Designing a minibinder against an archaeal plasmid stabilization protein

A tyrosine ends the chain of this target, an archaeal plasmid stabilization system protein, and shares its short tail with a phenylalanine. The site runs from these rings across a charged patch of sheet to a loop bearing proline, lysine and leucine.

Target: MIKPSKVKFISDELEKDFNSLKDDDFIKKAIIRAIQDLKENAFCGIQIPKKLFPKEYVQKYGIKNLWKYDLPKGWRLLYTVTAENEVELISAILEWFNHKDYERRFGY

Starting minibinder, 93 residues: SPLVSIKFEYKGKNYALNVYPSDGGSGLFGDYRIEVVDENGKVVDVSLSELKKILSSIQSQLKAKGDEEDLEVVNYLYDEVDKELKEIARQAQ

Structure prediction before any mutation:
């Protein structure tokens, strides 16, 4: 399914964190690309099962869905999709983080 | 306590797949830790490759039962493990 969205940060604080990243930082460039993709398709990420929702996101933000956009170098961007009206979707960015624990835990 | 615990049979023995929220390295939420435990509750050492095989077996068992909620979880975990295996293979070259 392909549906465009407006992209927002969940809070002004998170948006300030994003704006404070250096323009040449690879993570800022990666998030800018993710925002472009989300504007074109809110569903371009991977949907996380409800049983795996972090309790903090449910309690703090009341999310009803959770999506993950994979960034380079093991980074992840989490977002939720809401309907502003029958036609428009909003993709709200919740967090970005580095996913670095799998390799050490399972041993290669 | 785990977010999800799924009992399964593998190679004639009973196990549980336990999924925990991340312990909070660097303060990140939304990441998960997976453990396979035996009947005695002991964590079993499994390679990532073996974990992929175990997850595939669990998928088949859950499909046969019609357990859609747990199947969604295991499908997600399988894809994440498969993706990680491919990335490790790419970096190890």
């Amino acid at each position: 399914m392909i549906k465009p969205s407006k992209v927002k940060f969940i809070s002004d604080e998170l948006e300030k964190d994003f704006n404070s990243l250096k323009d040449d930082d690879f993570i800022k460039k990666a998030i800018i690309r993710a925002i472009q993709d989300l504007k074109e398709n809110a569903f371009c990420g991977i949907q996380i099962p409800k049983k795996l929702f972090p309790k903090e996101y449910v309690q703090k933000y009341g999310i009803k869905n959770l999506w993950k956009y994979d960034l380079p170098k093991g980074w992840r961007l989490l977002y939720t999709v809401t309907a502003e009206n029958e036609v428009e979707l909003i993709s709200a960015i919740l967090e970005w983080f580095n996913h670095k624990d799998y390799e050490r835990r399972f041993g290669y | 306590s785990p977010l999800v615990s799924i009992k399964f049979e593998y190679k004639g023995k009973n196990y549980a797949l336990n999924v925990y929220p991340s312990d909070g390295g660097s303060g990140l939420f939304g990441d998960y830790r997976i453990e396979v435990v035996d009947e005695n509750g002991k964590v079993v050492d499994v390679s990532l490759s073996e974990l992929k095989k175990i997850l595939s077996s669990i998928q088949s068992q859950l499909k046969a039962k019609g357990d859609e909620e747990d199947l969604e979880v295991v499908n997600y975990l399988y894809d994440e493990v498969d993706k990680e295996l491919k990335e490790i293979a790419r970096q190890a070259q």

Every structure and outcome here comes from a prediction model, with nothing measured in an assay. Each round makes replacements in the binder and is compared with the best design so far, which stays in place unless the variant beats it.

1. Asp31Tyr, Arg33Tyr and Glu84Phe make the design much less likely to bind, by the model. Originally, Asp31 rests against target His99, Arg33 grazes target Arg105, and Glu84 hydrogen bonds to target Tyr108. Phenylalanine cannot supply that bond, but the variant has no reliable placement, so the cause stays open.

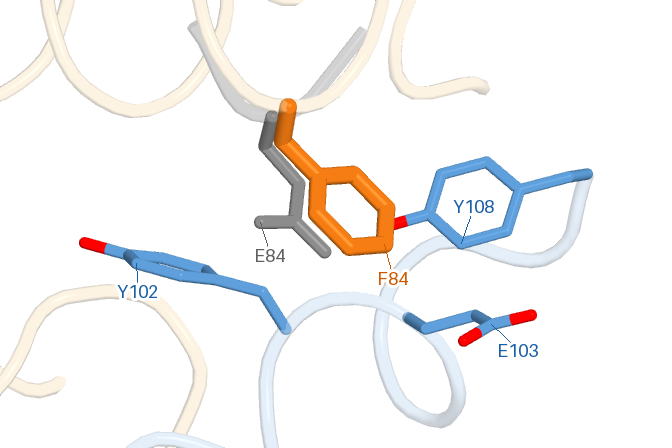
Glu84Phe laid onto the earlier pose near target Tyr102, Glu103 and Tyr108, with the old side chain gray, the new one orange and target residues blue. The close-ups each come from a single predicted structure, whose polar contacts are dashed; a bond that most other predictions lack is treated as absent in the text.

2. With Tyr76Leu and Leu77Met, predicted binding becomes far less likely. The binder's Tyr76 covers target Ile46, Ile48, Pro49 and Leu52 and hydrogen bonds to target Lys68. Leucine keeps only Pro49, and the binder moves. Position 77 merely brushes target Leu52 either way, so losing the broad ring and its hydroxyl is the likelier cause.

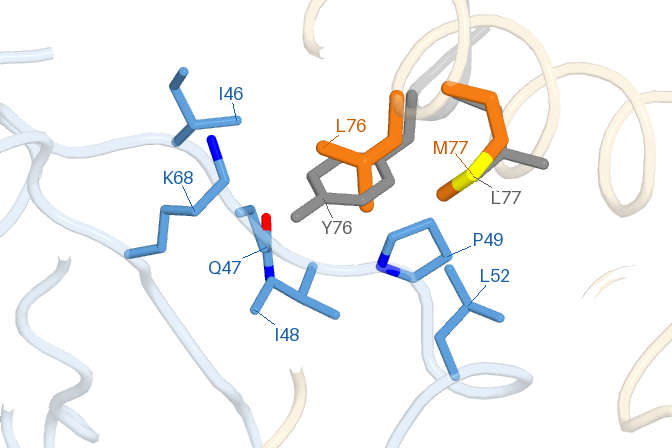
Tyr76Leu and Leu77Met with target Ile46, Ile48, Pro49, Leu52 and Lys68.

3. Ser22Tyr, Leu28Val and Leu48Tyr leave the modelled chance of binding about the same. The binder resettles, and Tyr22 meets target Tyr102 and Arg105, where serine had no steady partner. Position 48 keeps target Phe106 but loses Tyr108, while 28 stays peripheral. Gain and loss may cancel, and the starting design remains.

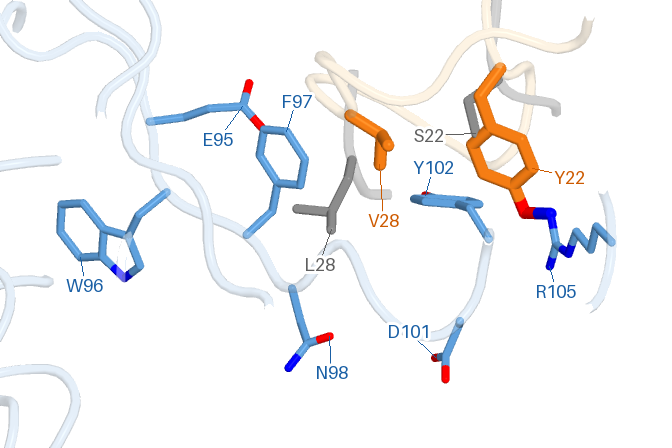
Ser22Tyr and Leu28Val near target Glu95, Phe97, Tyr102 and Arg105.

4. After Ser26Ala and Leu28Val, the model finds binding about as likely as before. Position 26 has no lasting contact in either form. Leu28 only skimmed target Glu95, whereas valine leans on target Tyr102 in an altered pose, and binder Asp31 pairs with target Arg76. These new contacts bring no clear benefit.

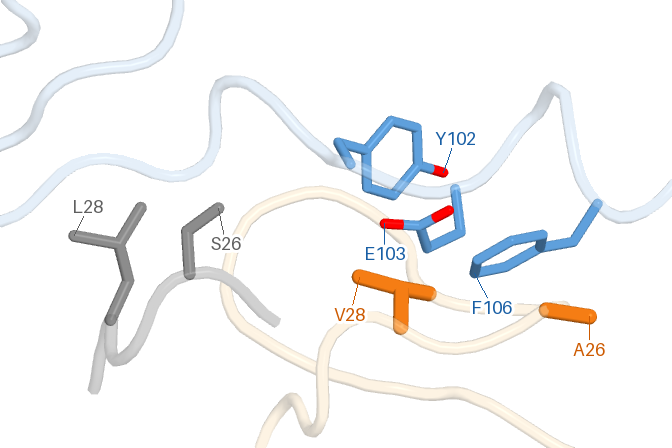
Leu28Val and Ser26Ala near target Tyr102, Glu103 and Phe106, with the old binder laid onto the new pose.

5. Val46Gly, Glu69His and Val73Met give a design far less likely to bind, by the model. Before, Glu69 forms a salt bridge with target Lys51, Val73 sits against target Lys51 and Leu52, and Val46 lightly touches target Phe106. The variant cannot be placed with confidence. Lost charge, crowding by methionine or a loop loosened by glycine could each contribute.

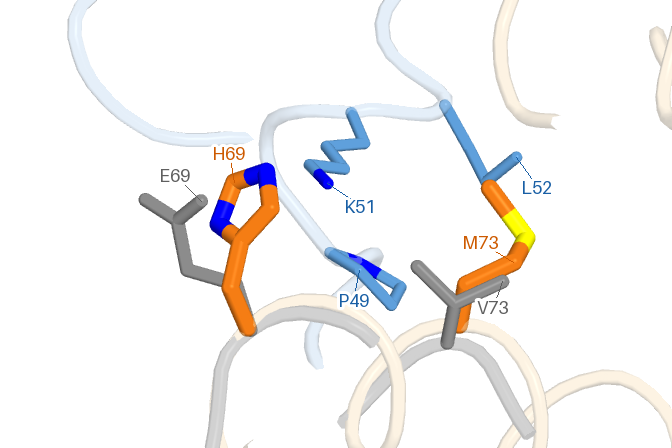
Val73Met and Glu69His laid onto the earlier pose beside target Pro49, Lys51 and Leu52.

6. Phe29Ala, Asp70Gln and Glu80Asp make binding more likely in the model, and all three are carried forward. The shorter Asp80 keeps glutamate's salt bridges to target Lys68 and Arg76 and adds a hydrogen bond to target Tyr102. Ala29 sheds some of phenylalanine's glancing contacts, and Gln70 gives up a salt bridge to target Lys51. As the binder shifts, its Gly30 backbone bonds to target Glu95, and its Tyr32 moves from target Leu52 to Tyr102. The new seating may explain the gain, though no replacement is tested alone.

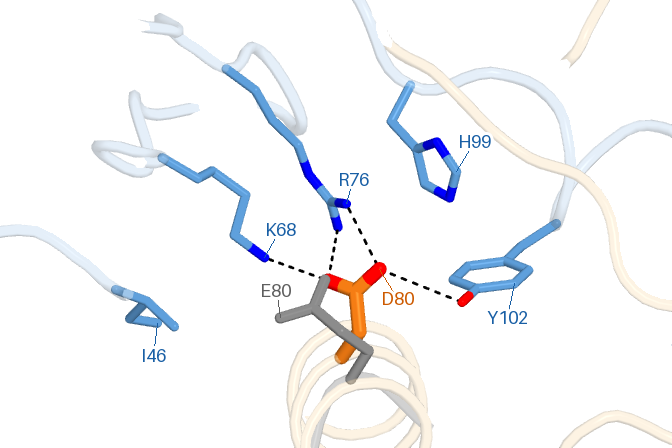
Glu80Asp with target Lys68, Arg76, His99 and Tyr102.

7. The model rates Leu3Asp, Val4Phe and Glu72Leu as less likely to bind. Asp3 trades contact with target Leu52 for a salt bridge to target Lys55. Phe4 and Leu72 hardly reach target Lys51 and Pro49, which their predecessors lay against. An exposed charge pair seems poor payment for looser packing along this loop.

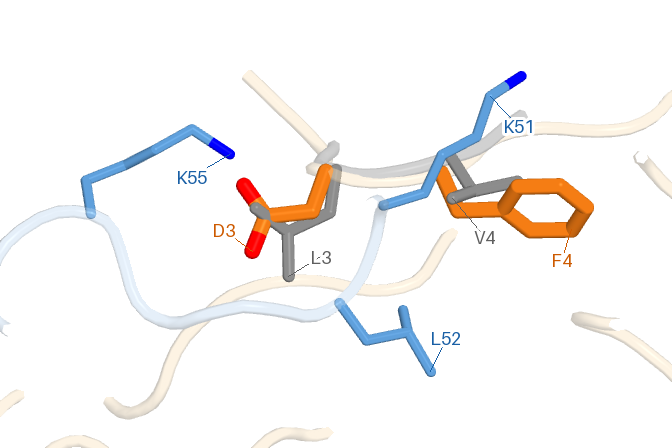
Leu3Asp and Val4Phe beside target Lys51, Leu52 and Lys55.

8. Gly27Ala, Arg33Leu and Val46Ile leave the design much less likely to bind, the model predicts. Beforehand, Gly27 has no steady partner, Arg33 grazes target Asp101, and Val46 rests on target Phe106. No dependable pose emerges for the variant, and those modest contacts do not explain so large a drop.

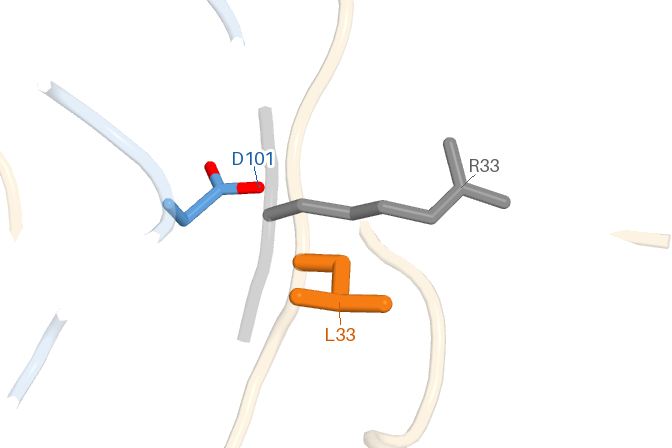
Arg33Leu laid onto the earlier pose near target Asp101.

9. With Val4Gln, Glu35Gly and Leu48Tyr, binding is less likely, by the model. Gln4 keeps its contact with target Lys51, and position 35 stays marginal. Binder Leu48 had nestled among target Tyr102, Phe106 and Tyr108, with a backbone hydrogen bond to Gly107. Tyrosine instead engages target Tyr102 and Arg105, and binder Leu51 and Ile88 lose their hold on the tail. Tyrosine was tolerated in round 3, so its cost may depend on the pose or the accompanying replacements.

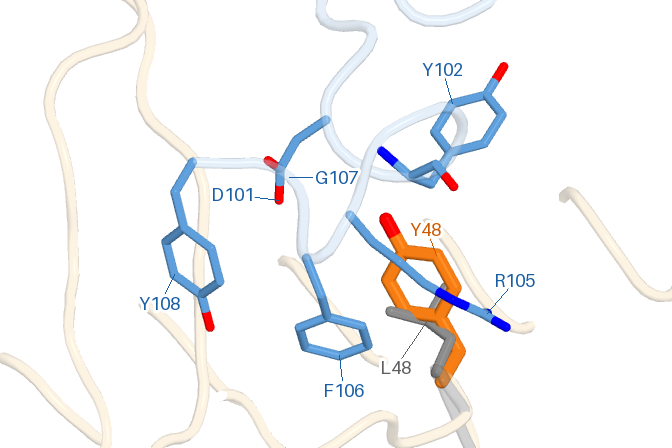
Leu48Tyr among target Tyr102, Arg105, Phe106, Gly107 and Tyr108.

10. Val44Ile, Leu48Ala and Glu84Gln make predicted binding far less likely. Of leucine's partners, Ala48 retains only target Phe106. Gln84 leaves target Tyr102, and position 44 loses a faint touch on target Arg105. The binder slides, breaking its Gly30 bond to target Glu95. Alanine is plausibly too small to fill the space among the target's rings.

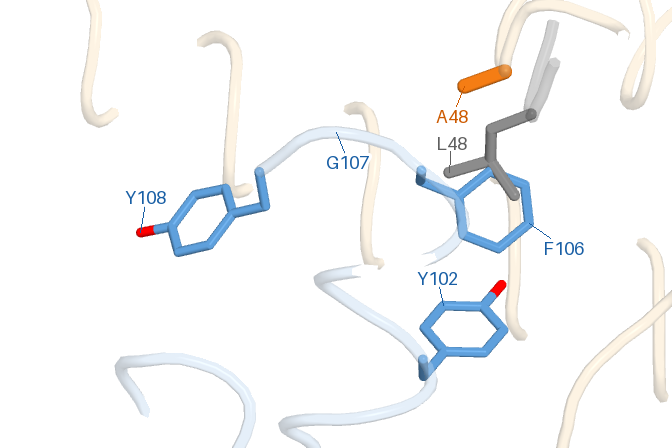
Leu48Ala with target Tyr102, Phe106, Gly107 and Tyr108.

11. Leu3Trp and Leu51Phe yield a design more likely to bind, by the model, and it becomes the best design so far. Trp3 keeps target Leu52 and extends to Pro54, while binder Phe51 meets target Phe106 as leucine did. The binder's Ile34 backbone gains a hydrogen bond to target Asp101, its Tyr32 moves to target His99, and its Glu69 loses the salt bridge to target Lys51. Larger rings probably cover the nonpolar patches better, though either replacement could carry the gain.

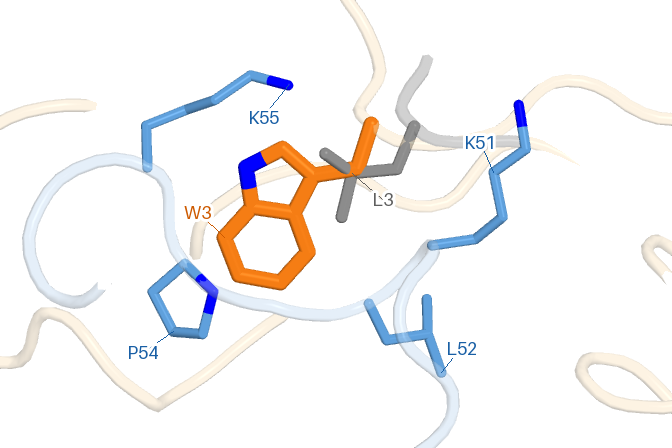
Leu3Trp beside target Lys51, Leu52, Pro54 and Lys55.

12. Val4Leu, Asp31Asn and Glu84Lys are predicted to make binding much less likely. Asp31 had lain against target Phe97 and hydrogen bonded to His99, whereas asparagine loses the bond and just skims the ring. Lys84 stays on target Tyr102 but drops the bond to Tyr108, and Leu4 loosens from target Lys51. Both carboxylates may be needed as hydrogen bond acceptors.

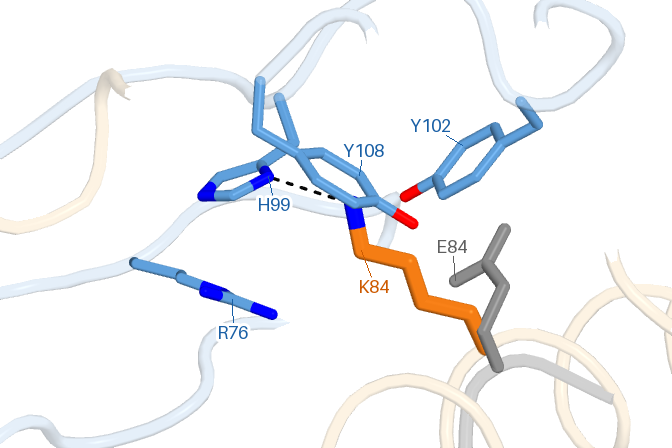
Glu84Lys with target Arg76, His99, Tyr102 and Tyr108.

13. Asp31Thr with Glu69Tyr is far less likely to bind in the model's view. The replacements remove the carboxylate bonded to target His99 and put a bulky ring where glutamate lay along target Lys51. With no trustworthy pose for the variant, their effects cannot be separated.

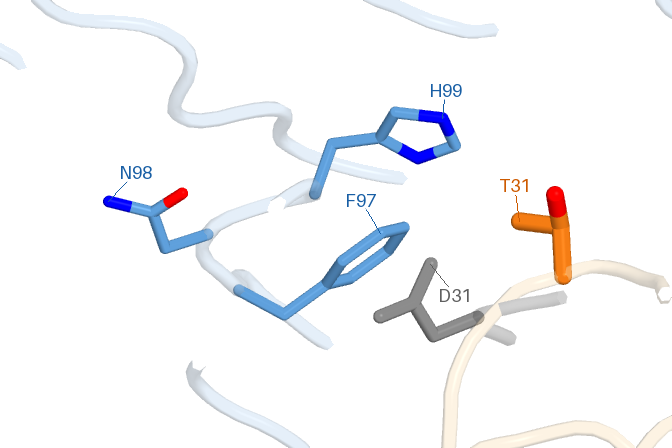
Asp31Thr near target Phe97, Asn98 and His99.

14. Asp80Asn and Ile88Val make the design much less likely to bind, by the model. Val88 still touches target Tyr108, as isoleucine did. Asn80 keeps a hydrogen bond to target Lys68 but loses the salt bridges to Lys68 and Arg76 and the bond to Tyr102. Because asparagine is nearly aspartate's size, the missing charge is the likely culprit.

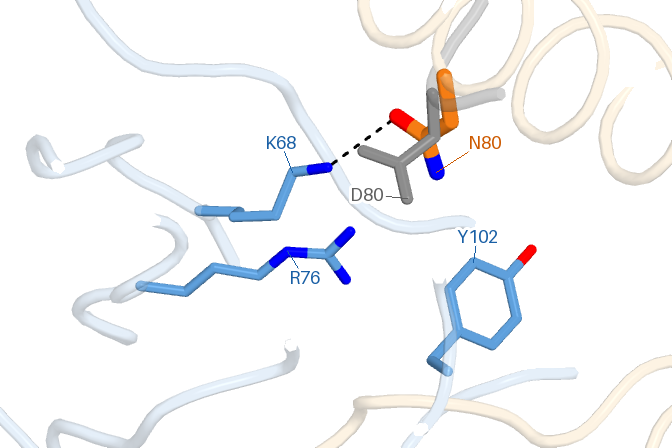
Asp80Asn with target Lys68, Arg76 and Tyr102.

15. Given Asp80Glu and Glu84Asp, the model again finds binding far less likely. Glu80 preserves the salt bridges but loses target Tyr102. Asp84 pairs with target Arg76 and lets go of target Tyr108, and the binder's Ile34 bond to target Asp101 disappears. The charges are unchanged, which suggests that side chain length matters too.

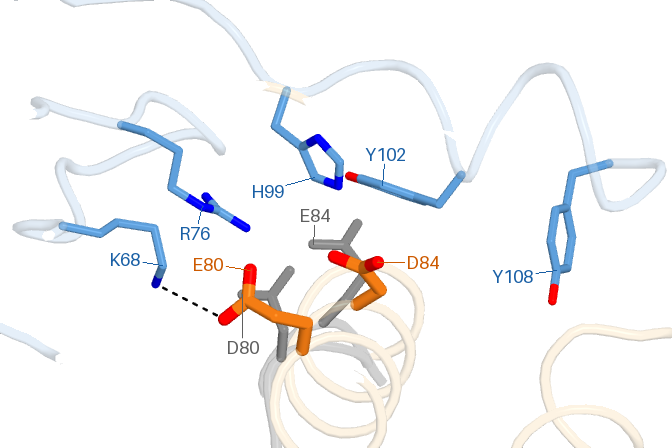
Asp80Glu and Glu84Asp with target Lys68, Arg76, Tyr102 and Tyr108.

16. Ser47Tyr, Glu69Asp and Asp80Glu leave binding much less likely, as modelled. Tyr47 lies against target Gly107 and Tyr108, where serine only skimmed the tail, and Asp69 keeps target Lys51. Glu80 again holds its salt bridges without target Tyr102, and the binder's backbone bonds to target Glu95 and Asp101 vanish. The longer acid may disturb the seating, although it is not changed alone.

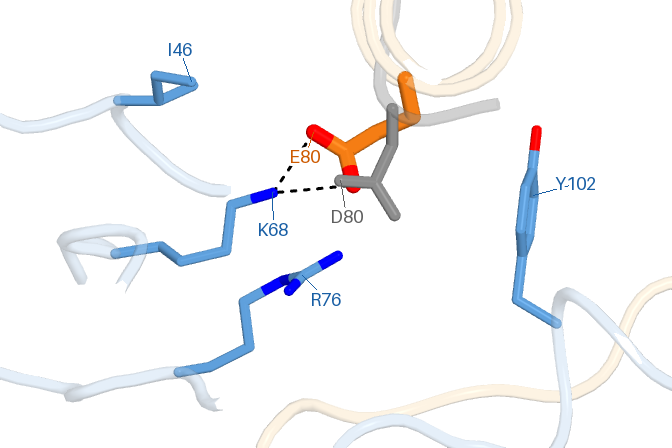
Asp80Glu with target Ile46, Lys68, Arg76 and Tyr102.

The best design overall comes from round 11 and carries Leu3Trp, Phe29Ala, Leu51Phe, Asp70Gln and Glu80Asp. Its predicted interface is confident, and the model rates it more likely to bind than the start.

Final sequence: SPWVSIKFEYKGKNYALNVYPSDGGSGLAGDYRIEVVDENGKVVDVSLSEFKKILSSIQSQLKAKGDEEQLEVVNYLYDDVDKELKEIARQAQ

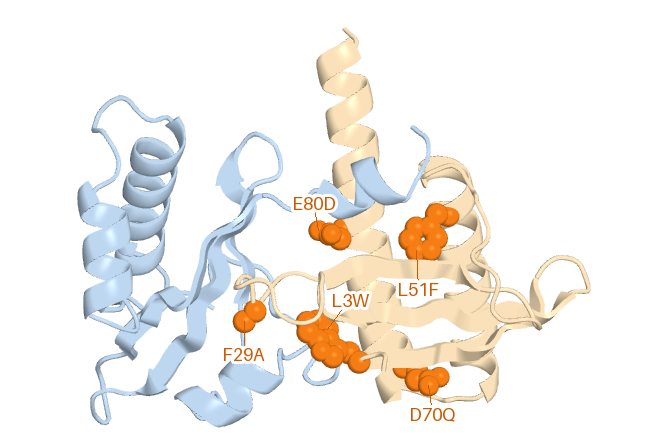
The final complex, with the target pale blue, the binder pale orange and side chains that differ from the start as orange spheres.

For this target, the predictions favor nonpolar cover at both ends of the site. Binder Tyr76 spreads over the loop from target Ile46 to Leu52, supported by Trp3, Val4 and Val73. At the other end, binder Leu48 fits among target Tyr102, Phe106 and Tyr108, flanked by Val46, Phe51 and Ile88.

Between them, the predictions favor acids of particular lengths: aspartate at binder position 80 for target Lys68, Arg76 and Tyr102, glutamate at 84 for target Tyr108, and aspartate at 31 for target His99. They also favor a seating that lets the binder's backbone reach target Glu95 and Asp101. Since replacements always came in groups, these preferences are inferences. On that evidence, avoid shrinking binder positions 48 or 76, neutralizing or resizing those acids, replacing binder Glu69, or trading nonpolar packing for a salt bridge at the rim.